Scientist: The target is a Zf-HC2 domain-containing protein from Burkholderiaceae: MSGEMLTCREIHRLIVERLDRTLSTEEESYVAQHIATCAGCLVFCEQMAAIRKACEALKEGRVHWDDTK

The starting antibody Fv is: VH: QVQLQQSGPRLVRPSQTLSLTCAISGDSSPGIIVILSWIRQSPSRGLEWLGRTPYSGSGLNDYAVSVKSRITVNPDTSRNQFTLQLNSVTPEDTALYYCARSDFDLRTDTFHYFKYWGQGTLVTVSS VL: QSALTQPASVSGSPGQSITISCTGTSSAVSGSGFVNWYQQHPDKAPKVLLYEDSKRASGVSSRFSGSKSGNTASLTISGLQAEDQADYHCSSLGLNGVHVFGGGTKLTVL

Predicted starting complex, target first:
Amino acid sequence: MSGEMLTCREIHRLIVERLDRTLSTEEESYVAQHIATCAGCLVFCEQMAAIRKACEALKEGRVHWDDTK
Amino acid sequence: QVQLQQSGPRLVRPSQTLSLTCAISGDSSPGIIVILSWIRQSPSRGLEWLGRTPYSGSGLNDYAVSVKSRITVNPDTSRNQFTLQLNSVTPEDTALYYCARSDFDLRTDTFHYFKYWGQGTLVTVSS
Amino acid sequence: QSALTQPASVSGSPGQSITISCTGTSSAVSGSGFVNWYQQHPDKAPKVLLYEDSKRASGVSSRFSGSKSGNTASLTISGLQAEDQADYHCSSLGLNGVHVFGGGTKLTVL
């Protein structure tokens, strides 16, 4: 494990998986380390976080189902 | 306790490079990505974000389109500081300059806001 | 021209409630956009009041509240006090990693 680097593709997968699960401390460290050196991955992470938060608001019943849309 | 302390010149001549330094003190927590931004304020334009960089990285930075061709933001973790360099300044770059820190918390997905601000440095660009 | 539009000034009397608006595009305010609010007293740096539309920063009075509807976010200050006289700024992080600020609103307490 120590000294192992993940590819940008592997990091993007972890960022997407955060939408559905809690990452381990080790996985979070890989993500944090990678996005410190990759602006595209930082922006991607921010975009996924915004999507996650919007989805959580809908799931909490703050907007009821509306067939007329 | 996080504190941001700015330093740099107050007067810069047109066409020169404006250089400012922001010293960062205080703890960071595991799982927090520290992001440093430079923001300036003028009466005519209000607050204007200029750019950002992750503190612990040496990677790509995001810059405002209006200054992208002239700006560089560099972290220096060995000195616990960040710098702003703005090349080829004109009187329109006269402003009060702030550094600011955002913490991106991977565990809670706390969305970015400027939680910590430096004291501000008024920079005048004039002959 | 700011991507976020605020009124230039608002005023109120002590004890009243006032609301400051921040209007932008759907990507900046509604949908996946999240709005932050900052208070700035004369000669001081801005201080965050609210983040993620309505969450209060540590130590911020519950007199400050936030909401949004459509492409307009709102900061409401209830029980207006003399020390609330300040400039108020909204901001948002765009999808491309670019932060934007509103033009600012000067609140006068009469």

Colleague: All structures and outcomes here are computed, not measured in experiments.

Scientist: I number each chain sequentially, with H: for heavy, L: for light and no prefix for the target. What does H:I33->P/H:D109->Q do, in CDR-H1 and CDR-H3?

Colleague: It is predicted to be strongly deleterious. In the parent, H:I33 rests against A32 and I35, while H:D109 forms salt bridges with R18 and R52, packs against A49 and has a backbone hydrogen bond to K53. The mutant cannot be placed reliably on the target. Proline may distort its loop and glutamine removes a charge, but their effects cannot be separated.

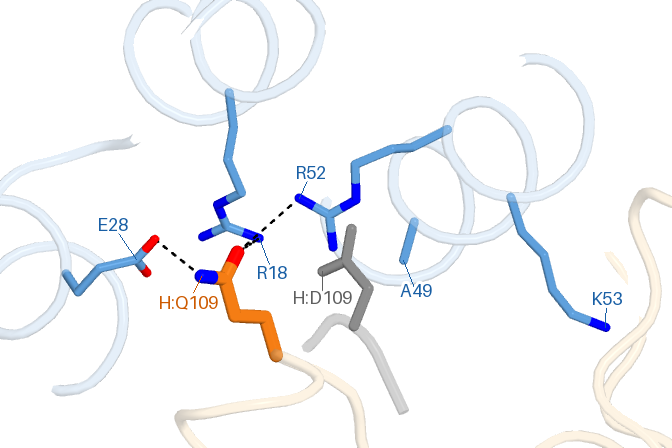
H:D109->Q is shown with R18, E28, A49, R52 and K53, with the old side chain gray, the new one orange and target residues blue. The close-ups each come from a single predicted structure, whose polar contacts are dashed; some don't hold up in repeat predictions, and the text doesn't count them.

Scientist: What about H:F104->M/H:L106->H, both in CDR-H3?

Colleague: That mutant is a poorer predicted binder. H:F104 normally covers L42 and C45, and H:L106 lies against V31 and A32 with a backbone hydrogen bond to R18. No dependable binding geometry emerges afterward. This nonpolar surface may suit polar histidine poorly, or it may miss the phenyl ring.

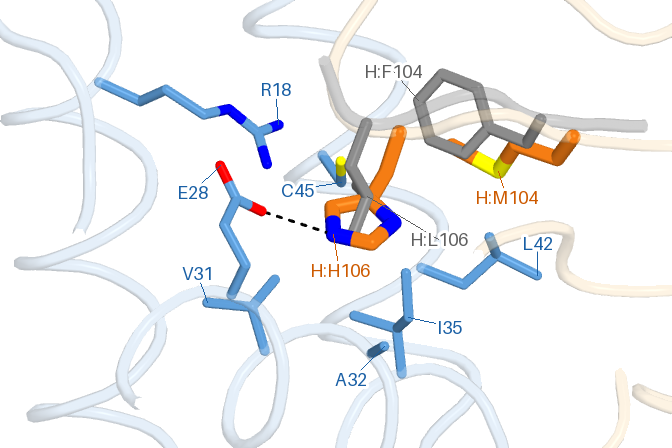
H:F104->M/H:L106->H appears with R18, E28, V31, A32, I35, L42 and C45.

Scientist: And H:F104->Y alone?

Colleague: It is predicted to be neutral, so the parent stays. Tyrosine keeps the packing against L42 and C45, suggesting room for a hydroxyl on the ring. Elsewhere, H:F111 gains contact with E46 and H:R107 loses its salt bridge to E28.

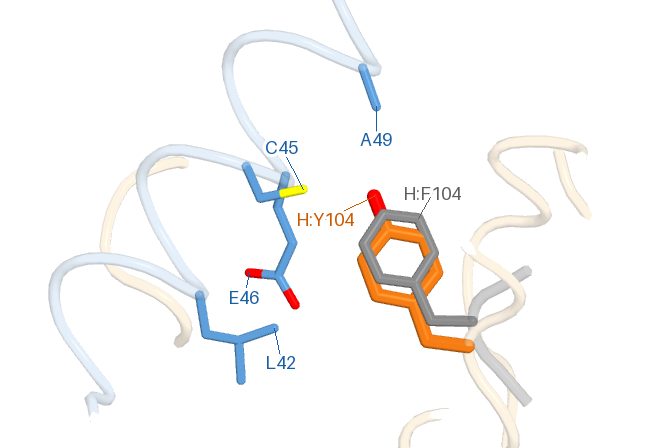
H:F104->Y is drawn beside L42, C45, E46 and A49.

Scientist: How does H:S56->R fare, in CDR-H2?

Colleague: It is about as likely to bind as the parent, by the model, and is not kept. Serine only grazes A36, and arginine only grazes A36 and T37, finding no acidic partner. H:F111 again picks up E46.

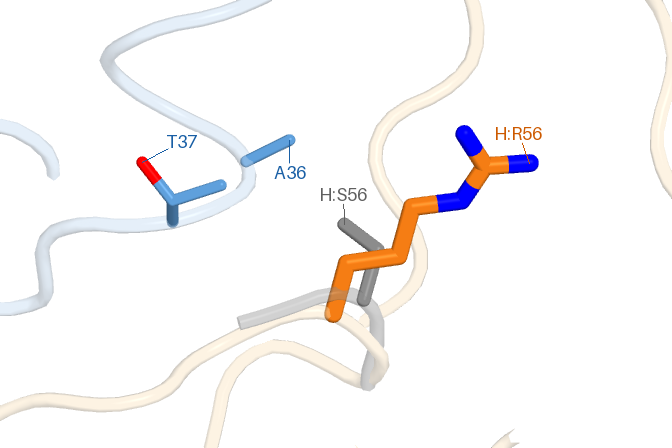
H:S56->R is shown near A36 and T37, with the old binder overlaid on the new pose.

Scientist: What happens with H:D109->N?

Colleague: It is expected to reduce affinity. Asparagine is nearly the size of aspartate but uncharged, and the mutant has no trustworthy placement. I infer that the negative charge facing the target's R18 and R52 matters.

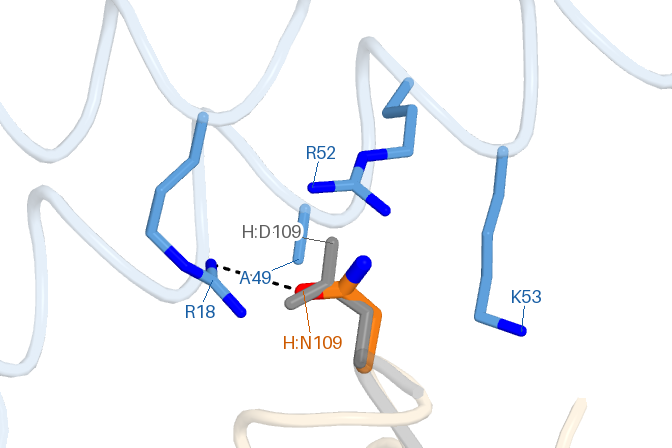
H:D109->N appears among R18, A49, R52 and K53.

Scientist: And H:H112->G, further along CDR-H3?

Colleague: This is predicted to be beneficial, and the mutant becomes the parent. Histidine packs against E46 and hydrogen-bonds to it, whereas glycine makes no lasting contact. H:F104 trades L42 for A49, H:F111 reaches E46, and H:R107 loses its salt bridge to E28. The contacts do not clearly explain the gain, though removing bulk may let the loop settle better.

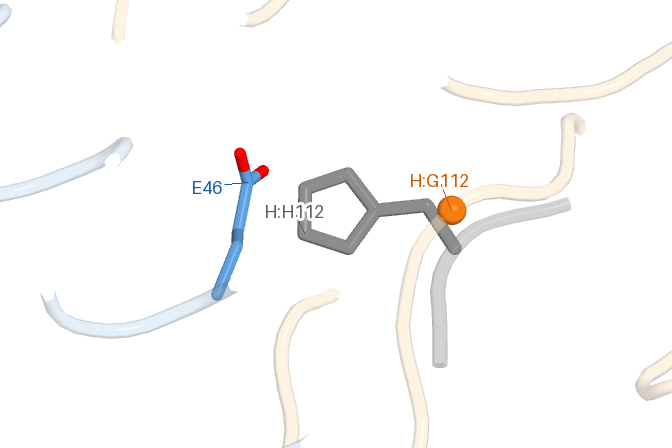
H:H112->G is shown beside E46.

Scientist: What does H:D109->W do in this parent?

Colleague: It makes binding less likely, by the model, so aspartate stays. Tryptophan spreads over R18, L19, C45, M48, A49 and R52, with a backbone hydrogen bond to K53. However, the salt bridges disappear and H:L106 loses contact with E28. Broader packing apparently cannot replace the charge, consistent with the asparagine and glutamine mutants.

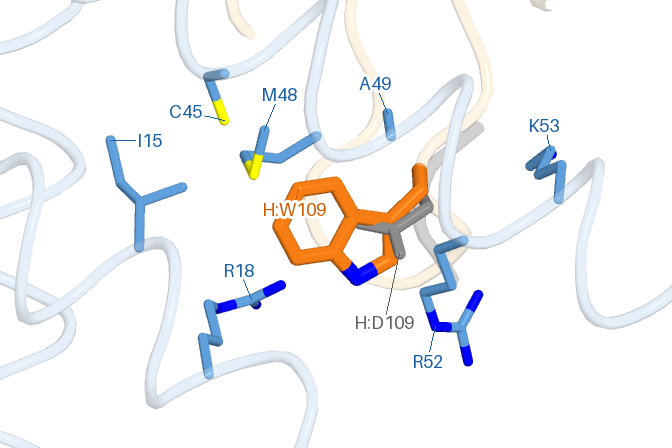
H:D109->W is drawn with I15, R18, C45, M48, A49, R52 and K53.

Scientist: How about H:G57->S, in CDR-H2?

Colleague: It is predicted to be harmless, but is not carried forward. Glycine brushes A36, and serine holds no persistent contact. H:F111 gains A50 while H:R52 loses L42, with no evident net effect.

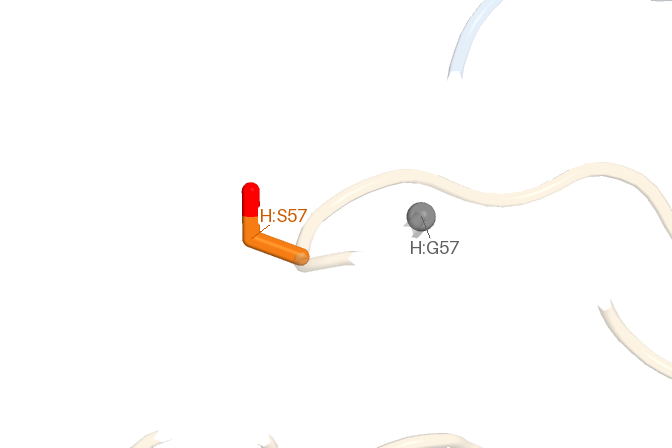
H:G57->S is shown with the old binder overlaid on the new pose and no target residue near enough to draw.

Scientist: And H:R107->A, in CDR-H3?

Colleague: Affinity is expected to stay about the same, and the parent stands. This arginine now only skims E28, so alanine, which has no stable contact, probably gives up little.

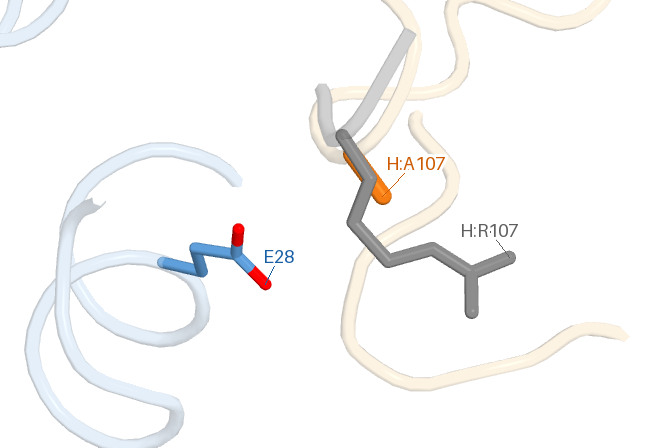
H:R107->A appears near E28.

Scientist: What comes of H:G31->L, in CDR-H1?

Colleague: It is expected to enhance affinity, and it joins H:H112->G in the parent. Glycine hardly reaches E28, but leucine packs against it, plausibly using the nonpolar stretch of the glutamate side chain. H:I33 gains A36, H:L106 gains I35, and H:G57 forms a backbone-to-backbone hydrogen bond with A36. These gains seem to outweigh the lost packing of H:R52 with L42, H:L106 with E28 and L:L93 with E46.

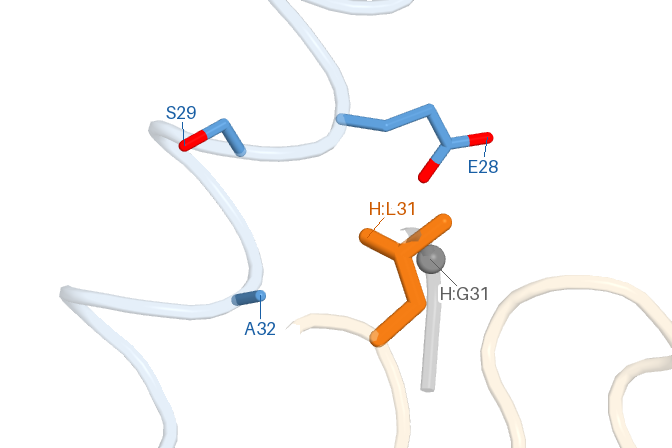
H:G31->L is shown with E28, S29 and A32.

Scientist: On the light chain, what does L:L95->Y do in CDR-L3?

Colleague: The replacement is predicted to be neutral, and leucine remains. Both residues make a backbone hydrogen bond to Q47, which probably depends little on the side chain.

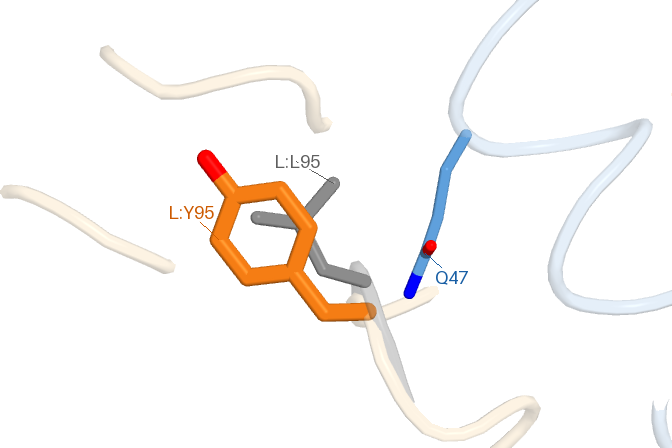
L:L95->Y is drawn beside Q47.

Scientist: And L:S32->L, in CDR-L1?

Colleague: It gives neither a better nor a poorer predicted binder, so serine stays. Leucine turns a glancing contact with A50 into packing against A50 and I51, but H:T108 loses its backbone hydrogen bond to K53. The changes may cancel.

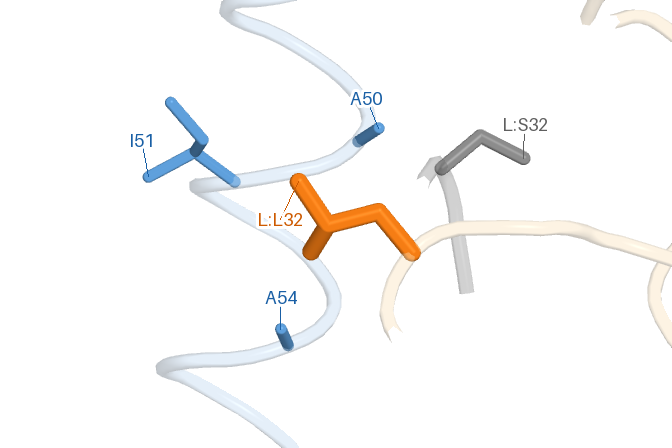
L:S32->L appears with A50, I51 and A54.

Scientist: What about H:L60->N, in CDR-H2?

Colleague: It is predicted to be harmless, leaving the parent unchanged. Either side chain makes only marginal contact with A39, so there seems to be little hydrophobic packing to lose.

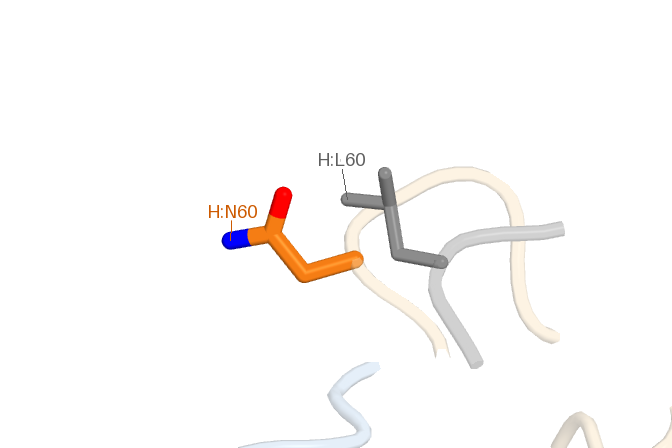
H:L60->N is shown with no target residue close enough to draw.

Scientist: And H:S56->K/H:L60->D, in the same loop?

Colleague: The pair is predicted to be helpful, and both enter the parent. H:S56 by now packs against A36, and lysine keeps that contact while adding a backbone-to-backbone hydrogen bond to it. H:D60, like leucine, just brushes A39. The loop may sit more favorably, but neither replacement is tested alone, and the earlier arginine and asparagine at these positions are neutral, so neither can take the credit.

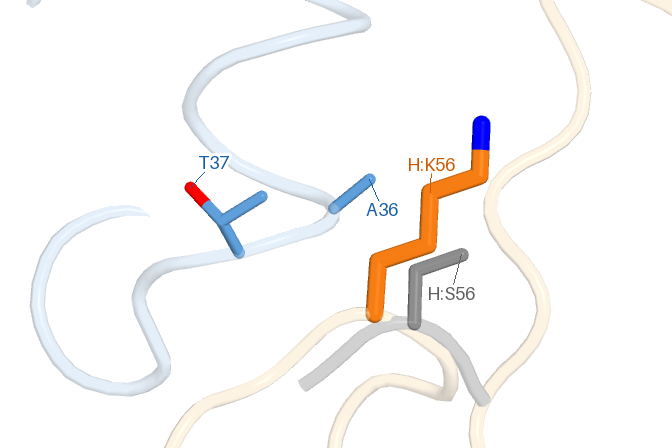
H:S56->K is drawn with A36 and T37.

Scientist: How does H:R52->K fare, also in CDR-H2?

Colleague: It is predicted to be harmful, so arginine stays. Arginine forms a salt bridge with E46, which lysine scarcely reaches. H:P54 also loses its packing against A36, H:K56 its hydrogen bond there, and H:F104 its contact with A49. Positive charge alone seems insufficient, and arginine's longer reach and forked tip probably matter.

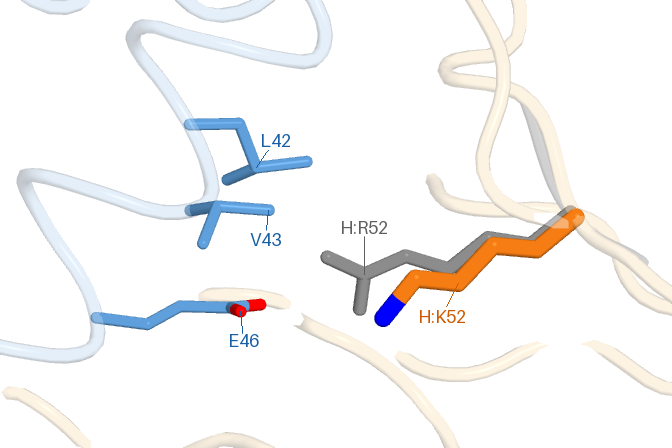
H:R52->K appears beside L42, V43 and E46.

Scientist: Which design is best overall?

Colleague: The one carrying H:G31->L/H:S56->K/H:L60->D/H:H112->G. It is a far better predicted binder than the start, with a confidently modelled interface.

Its sequence is: VH: QVQLQQSGPRLVRPSQTLSLTCAISGDSSPLIIVILSWIRQSPSRGLEWLGRTPYKGSGDNDYAVSVKSRITVNPDTSRNQFTLQLNSVTPEDTALYYCARSDFDLRTDTFGYFKYWGQGTLVTVSS VL: QSALTQPASVSGSPGQSITISCTGTSSAVSGSGFVNWYQQHPDKAPKVLLYEDSKRASGVSSRFSGSKSGNTASLTISGLQAEDQADYHCSSLGLNGVHVFGGGTKLTVL

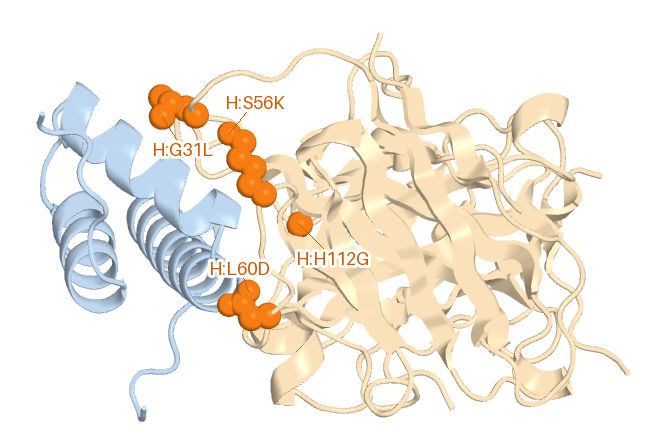
The whole final complex shows the target in pale blue, the binder in pale orange and side chains that differ from the start as orange spheres.

Scientist: What does this target want from a binder?

Colleague: The predictions favor nonpolar packing along its helices, flanked by matched charges. The clearest preferences are aspartate at H:109, facing the target's R18 and R52, and arginine at H:52, facing E46. L:E52 also pairs with K53, though no mutant tests it.

For packing, they favor leucine at H:31 against E28, with H:I33 and H:L106 covering the patch around A32 and I35. An aromatic ring at H:104, phenylalanine or tyrosine, suits L42 and C45. They also prefer glycine to histidine at H:112, and favor H:K56 with H:D60 as a pair. H:57, H:107, L:32 and L:95 tolerate the replacements tried, without gain.

They argue against removing the charge at H:109, even for broader packing, and against lysine at H:52. Proline at H:33, methionine at H:104 and histidine at H:106 are suspect too, though each appears only in a double mutant.